Nanobody variants against a clostridial RCK domain protein

The starting design is a nanobody that sits against a mostly helical surface of its target, an RCK N-terminal domain-containing protein from Clostridia. Every structure and binding effect described here is a computed prediction, not a measurement.

Target sequence: MKIAVALGGEYADFLIGLLMEKKYKVTVIDPDKAFCEHLCASYNVNAVLGDPCRQFILEEAGIRNYDVILALGREDTDNFEICQMGRKVLGIKRSVCLVHNPRNAALFEELGVDRAVNLPMILAQAILGQKQEEGE

Starting nanobody: EVQLVESGGGLVQAGGSLRLSCAASGFTFSEYLMGWYRQAPGKQRVVVASILAFGIAAYANSVKGRFTISRDNAKNTVYLQMNSLKPEDTAVYYCARGFPLRSGSERSWGQGTQVTVSS

The two are predicted to dock like this:
């Protein structure tokens, strides 16, 4: 399985560790040079230094036709744009992103994001001791 | 101040077409994702289409193949070409910058333009 991971900082670091245990091919795209160097030192990953919100950066990252693109940025609009470029320009089979405004999760999926992870809802359920039974 | 002005609505028979326009000012239009939303009587405002700054469009399932969003960055204008209109498309159509999910925010929404599709 070939996975592109765009942005995400500490979330991406943790997730990449889990993905490497499953022996997936991972490409990371992040504008933070120290973070890219850290990931390459920690894992056998391909790291691309650049802003994944720029189309030409994603085109040069060598991620065409990958199985999944993960957009883990702090801004919902950035994550949406990365997902759309991955799906519609690069032929990536699935797009998954974090959503920080809970109203954007359904909206992003209506506009073609394959999975919009509603962080505030998940956090609220965990804090209040409530869980959604249908899915992960 | 951000201003968005929708136009092009009206009364049309089912199967007909309309082209909506949204003139934008007060921000660097070419840098922002733009969207069209609609609100039918008694319903919540829902997304219709979005267009990235560099032209990639996405559509709600209910309008795919019938509506086309486009933009002209030189004119600071976003368009919605609506073809094969159905009575279910009757709504007030709003232009928006980004994803402003709160109705009534004047900085994030235009005033809307009424589209009425008769059967």
């Amino acid at each position: 399985m070939k996975i592109a991971v765009a942005l995400g900082g500490e979330y991406a670091d943790f997730l990449i560790g889990l993905l490497m245990e499953k022996k997936y091919k991972v490409t990371v795209i992040d504008p933070d040079k120290a973070f890219c160097e850290h990931l390459c030192a920690s894992y056998n990953v391909n790291a691309v230094l650049g802003d994944p919100c720029r189309q030409f950066i994603l085109e040069e990252a060598g991620i065409r036709n990958y199985d999944v693109i993960l957009a883990l940025g702090r801004e919902d609009t950035d994550n949406f744009e990365i997902c759309q470029m991955g799906r519609k320009v690069l032929g990536i089979k699935r797009s998954v992103c974090l959503v920080h405004n809970p109203r954007n999760a359904a909206l992003f999926e209506e506009l073609g994001v394959d999975r919009a992870v509603n962080l505030p809802m998940i956090l609220a359920q965990a804090i209040l001791g409530q869980k959604q039974e249908e899915g992960e | 101040e951000v201003q968005l002005v929708e136009s092009g609505g009206g009364l049309v028979q089912a199967g007909g077409s309309l082209r909506l326009s949204c003139a934008a000012s007060g921000f660097t239009f070419s840098e922002y994702l733009m969207g069209w939303y609609r609100q039918a009587p008694g319903k919540q405002r829902v997304v219709v289409a979005s267009i990235l700054a560099f032209g990639i469009a996405a559509y709600a399932n209910s309008v795919k193949g019938r509506f086309t969003i486009s933009r002209d960055n030189a004119k600071n204008t976003v368009y919605l070409q609506m073809n094969s209109l159905k009575p279910e498309d009757t709504a007030v159509y709003y232009c928006a910058r980004g994803f402003p999910l709160r109705s009534g925010s004047e900085r994030s929404w235009g005033q809307g333009t009424q589209v009425t599709v008769s059967s």

Numbering runs sequentially along each chain rather than by an antibody scheme, and mutations are always in the binder. Binder L33, L52 and F99, one from each CDR loop, gather around target F80. In CDR2, I56 lies against target M85, K88 and V89, while framework residues Y37 and V47 meet target L107. This design is the first lead.

Step 1. Is L33F/L101R likely to hurt the interaction with the target?

Prediction: Yes, it likely hurts it badly. In the current lead, L33 of CDR1 rests on target F80, and L101 of CDR3 contacts target R103 and forms a backbone hydrogen bond to it. The variant has no reliable pose. Crowding near F80 and repulsion from R103 are both plausible, but neither mutation can be singled out. Both are dropped.

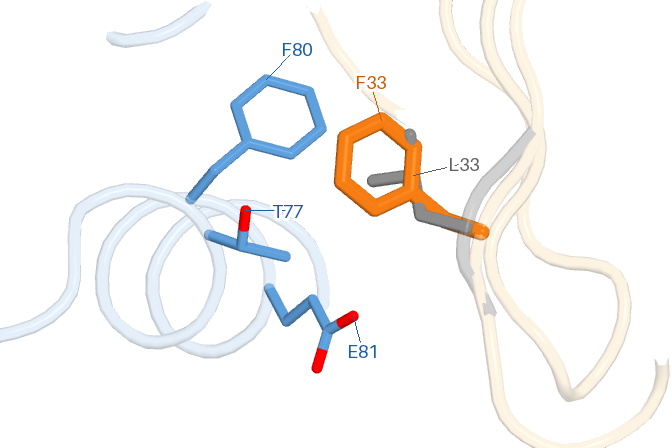
L33F laid onto the earlier design's pose, with the old side chain gray, the new one orange, and target T77, F80 and E81 blue. Dashes in these pictures mark polar contacts in a single prediction; only those that persist from model to model count as bonds in the text.

Step 2. Does L52K make the modelled association less stable?

Prediction: Yes, much less stable, so the lead is unchanged. L52 in CDR2 lies against F80 and E81 on a target helix, and with lysine the binder cannot be placed with confidence. Although E81 offers an opposite charge, partly burying a lysine probably costs more than that pairing could return.

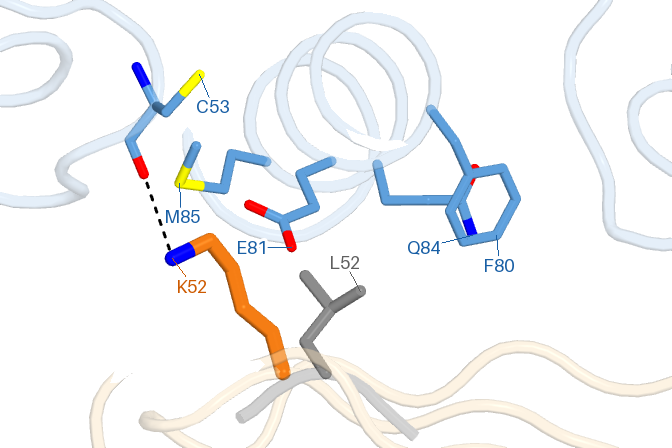
L52K beside target F80, E81, Q84 and M85.

Step 3. Does the L52R variant show enhanced predicted affinity over the current lead?

Prediction: No, it is greatly diminished. Arginine replaces the same leucine against target F80 and E81, and again no dependable pose emerges. The two results suggest that this spot suits a compact nonpolar side chain better than a long, charged one. L52 stays.

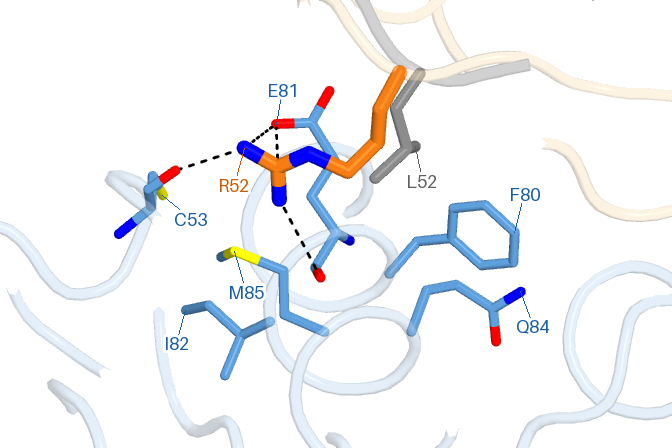
L52R among target F80, E81, Q84 and M85.

Step 4. Is A53R positive, negative or null for predicted affinity?

Prediction: Positive, most likely. A53 in CDR2 has no lasting contact with the target. Arginine reaches far enough to form a salt bridge with target E81 and a hydrogen bond to the backbone of target C53. From here, a positive charge can apparently engage E81 while the neighboring leucine keeps its place. A53R joins the current lead.

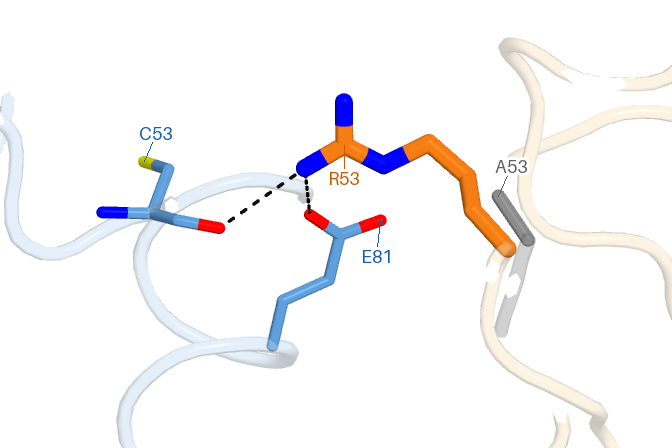
A53R with target C53 and E81.

Step 5. Would L33R/L52T be expected to harm the interaction?

Prediction: Yes, severely, and the pair is set aside. Both leucines that touch target F80 give way to polar residues, and the variant's pose is uncertain. Loss of nonpolar cover for the aromatic ring is a reasonable explanation, though each mutation's share is unknown.

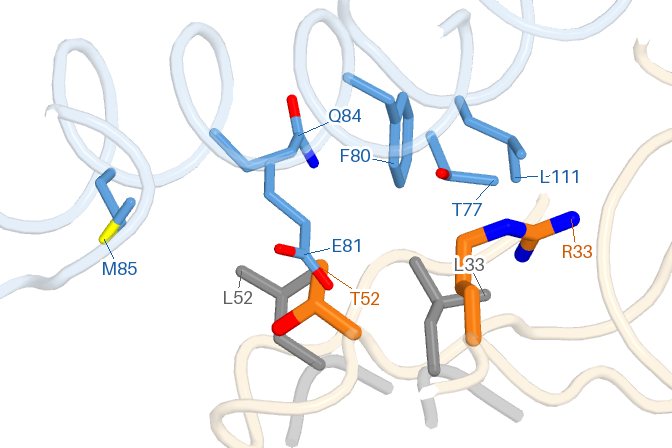
L33R/L52T near target T77, F80, E81 and Q84.

Step 6. Does L33F/G104R destabilize the modelled complex?

Prediction: Yes, it becomes far less stable. F33 touches target T77 and E81 as well as F80, and binder F99 and R102 gain contacts with target N104 and N101, respectively. However, where G104 in CDR3 has no regular partner, arginine puts a positive charge near target R103. Repulsion may outweigh the added contacts, or phenylalanine may fit poorly. As in step 1, L33F comes with a new arginine, so its own effect is unresolved. Neither mutation is kept.

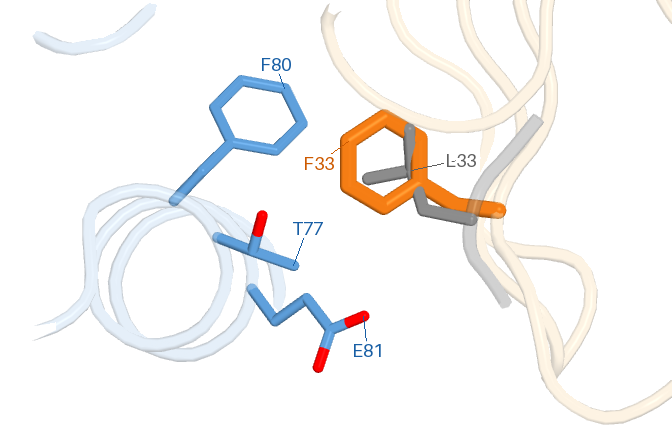
L33F against target T77, F80 and E81.

Step 7. Does the A58E variant have higher computed affinity than the current lead?

Prediction: No, far lower. The small methyl group of A58 in CDR2 sits against target L111, and the glutamate variant finds no trustworthy pose. A larger, charged group is probably hard to accommodate at this hydrophobic contact. Alanine remains.

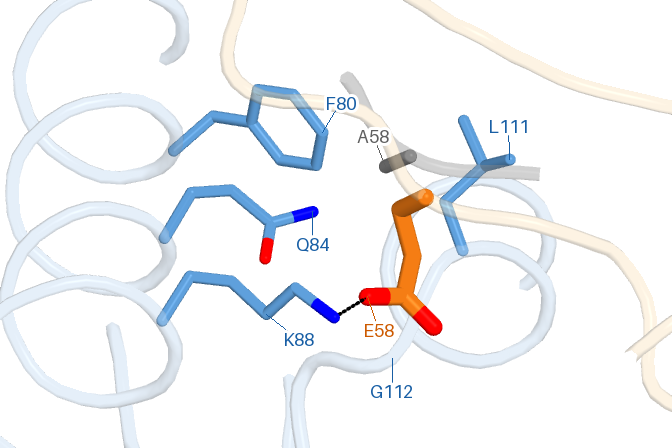
A58E near target F80, Q84, K88 and L111.

Step 8. Does P100D/L101T rate as positive, negative or null for predicted affinity?

Prediction: Positive, most likely. In CDR3, D100 keeps the backbone hydrogen bonds that proline makes to target N101 and N104, and adds a salt bridge with target R103. Binder residue 101 only grazes target N101, both as the lead's leucine and as threonine. The salt bridge is a plausible contributor, but the mutations are not tested apart. Both are carried forward.

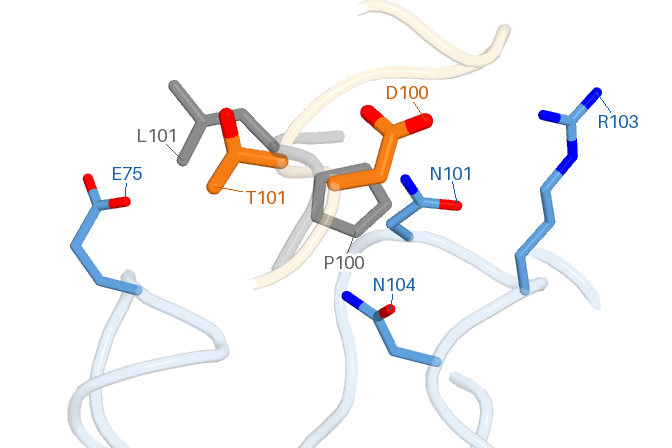
P100D/L101T with target E75, N101, R103 and N104.

Step 9. Is I56W/S103V likely to weaken the interaction?

Prediction: Yes, it likely does. W56 in CDR2 still meets target K88 and V89 and adds a hydrogen bond to target Q55, but loses isoleucine's contact with M85. In CDR3, V103 settles against target P102, which serine only brushes. Binder L33, F99 and T101 also gain contacts with target E81, T77 and E75, respectively. The lost M85 contact may matter, but with so many gains the contacts do not readily explain the decline. The current lead stands.

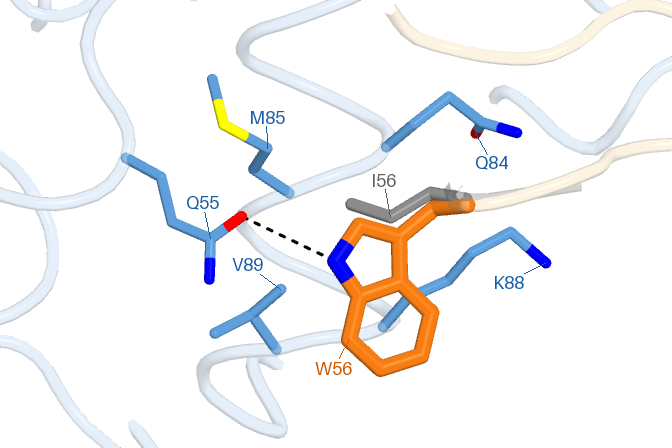
I56W beside target Q55, M85, K88 and V89.

Step 10. Does A57K make the computed association less stable?

Prediction: No, stability is about the same. This CDR2 position hydrogen bonds to target K88 through its backbone with either residue, which is probably why the side chain matters little. The lead keeps alanine.

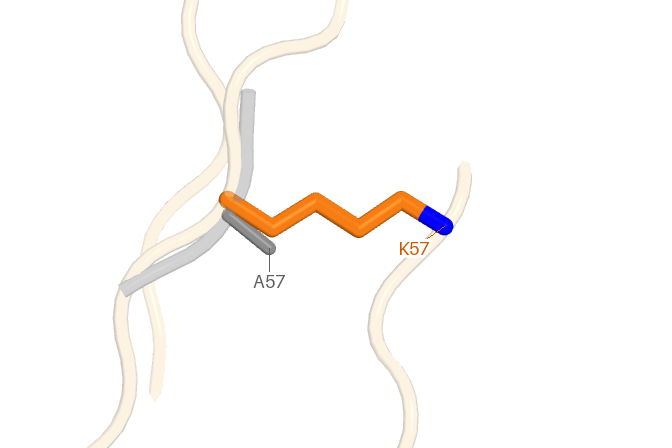
A57K, with no target residue near enough to be drawn.

Step 11. Does the I56S variant improve on the current lead's predicted affinity?

Prediction: No, affinity is sharply diminished. Isoleucine spans target M85, K88 and V89, whereas serine makes only a glancing contact with K88. Together with step 9, this suggests that the helical patch prefers a medium-sized hydrophobic side chain. I56 is retained.

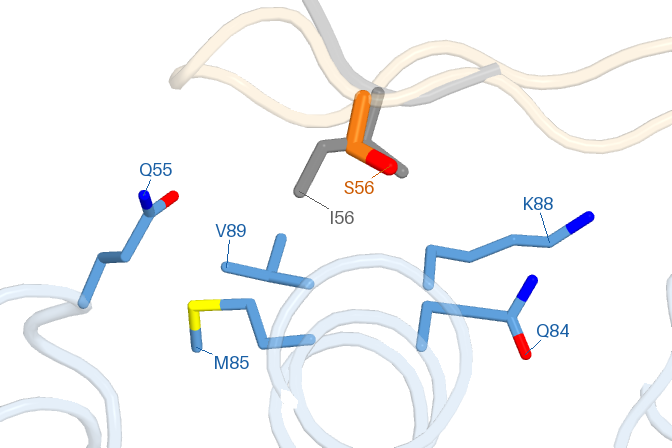
I56S facing target M85, K88 and V89.

Step 12. Is the expected effect of F54N on affinity positive, negative or null?

Prediction: Most likely positive. F54 in CDR2 rests on target Q55 and M85 in the starting design, but in the current lead it only skims target C53 and Q55. Asparagine forms a hydrogen bond to Q55, apparently trading an underused ring for a specific polar contact. F54N enters the lead.

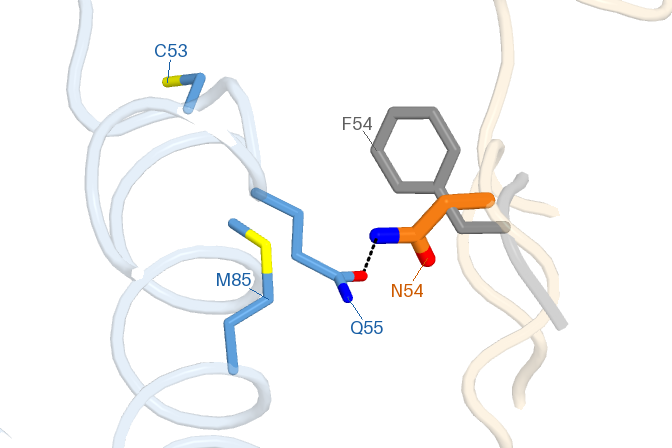
F54N with target C53, Q55 and M85.

Step 13. Is D100W/S105D likely to hurt the interaction?

Prediction: No, it should actually help. W100 gives up the salt bridge with target R103 and the backbone bond to target N101, but keeps the bond to N104 and lies across target N101, R103, N104 and L107. Binder R102 also gains a hydrogen bond to the backbone of target R74. Position 105, further along CDR3, has no persistent contact before or after. The broad indole surface may more than repay the lost charge pair, though an indirect effect of S105D cannot be excluded. Both are kept.

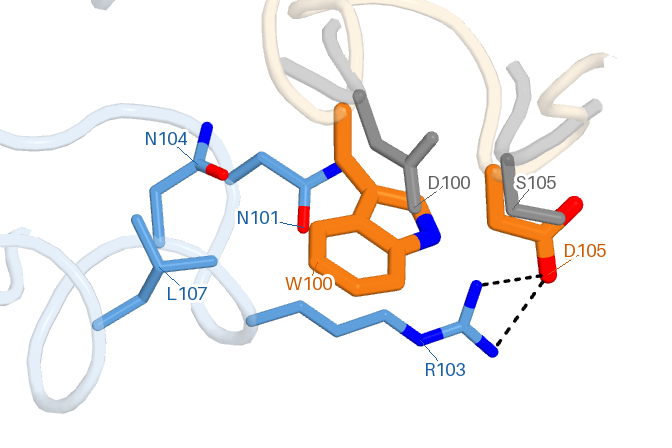
D100W/S105D with target N101, R103, N104 and L107.

Step 14. Does W100N/R102L lower the stability of the modelled association?

Prediction: Yes, it becomes less stable. N100 touches target R103 and adds a further hydrogen bond to target N104, but lacks tryptophan's contacts with N101 and L107. L102 lies against target H100 and N101, without arginine's hydrogen bonds to H100 and the R74 backbone. Either loss in CDR3 could account for the result, and the lead is unchanged.

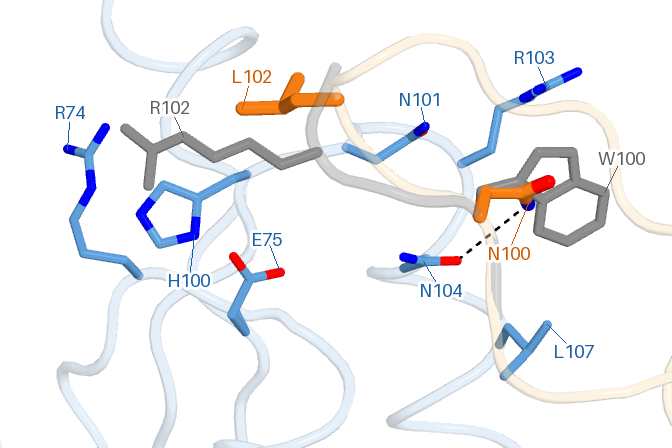
W100N/R102L among target R74, H100, N101, R103, N104 and L107.

Step 15. Does the Y59F/G104H variant show enhanced predicted affinity over the current lead?

Prediction: No, it is comparable. Position 59 in CDR2 hardly reaches target E110 and L111, with or without its hydroxyl. H104 in CDR3 turns glycine's faint contact with target N101 into packing and a hydrogen bond, yet the pair brings no clear benefit, which the contacts leave unexplained. Neither is adopted.

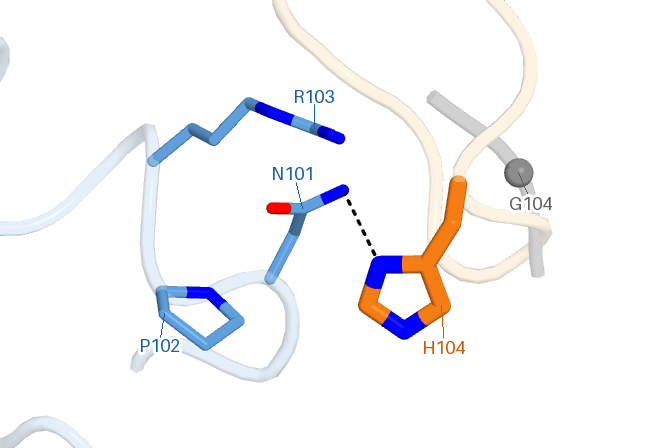
G104H beside target N101, P102 and R103.

The best design is the lead from step 13, which differs from the start by A53R/F54N/P100W/L101T/S105D. It is predicted to bind far better than the start, and its interface is modelled with confidence.

Best design: EVQLVESGGGLVQAGGSLRLSCAASGFTFSEYLMGWYRQAPGKQRVVVASILRNGIAAYANSVKGRFTISRDNAKNTVYLQMNSLKPEDTAVYYCARGFWTRSGDERSWGQGTQVTVSS

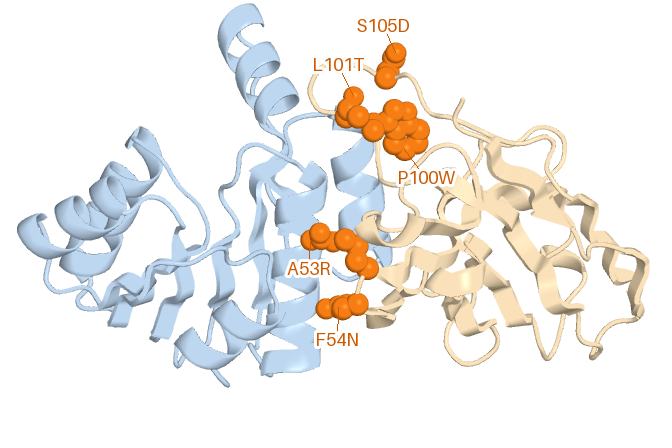
The whole final complex, with the target pale blue, the binder pale orange and the side chains that differ from the start as orange spheres.

For this target, the predictions favor a hydrophobic center with polar contacts around it. Binder L33, L52 and F99 cover target F80, a medium-sized aliphatic I56 meets target M85, K88 and V89, and a small A58 fits against target L111, while framework Y37 and V47 cover target L107. Around that center, they favor a long positive side chain at binder position 53 for target E81 and a small amide at 54 for target Q55. In CDR3, the favored combination has a broad aromatic at 100 against target R103 and L107, with an arginine at 102 bonding to target R74 and H100. The predictions argue against a positive charge at binder position 52, glutamate at 58 and a small polar residue at 56. Less certainly, since the evidence comes from paired mutations, they also discourage replacing L33, enlarging I56 or adding arginine near target R103.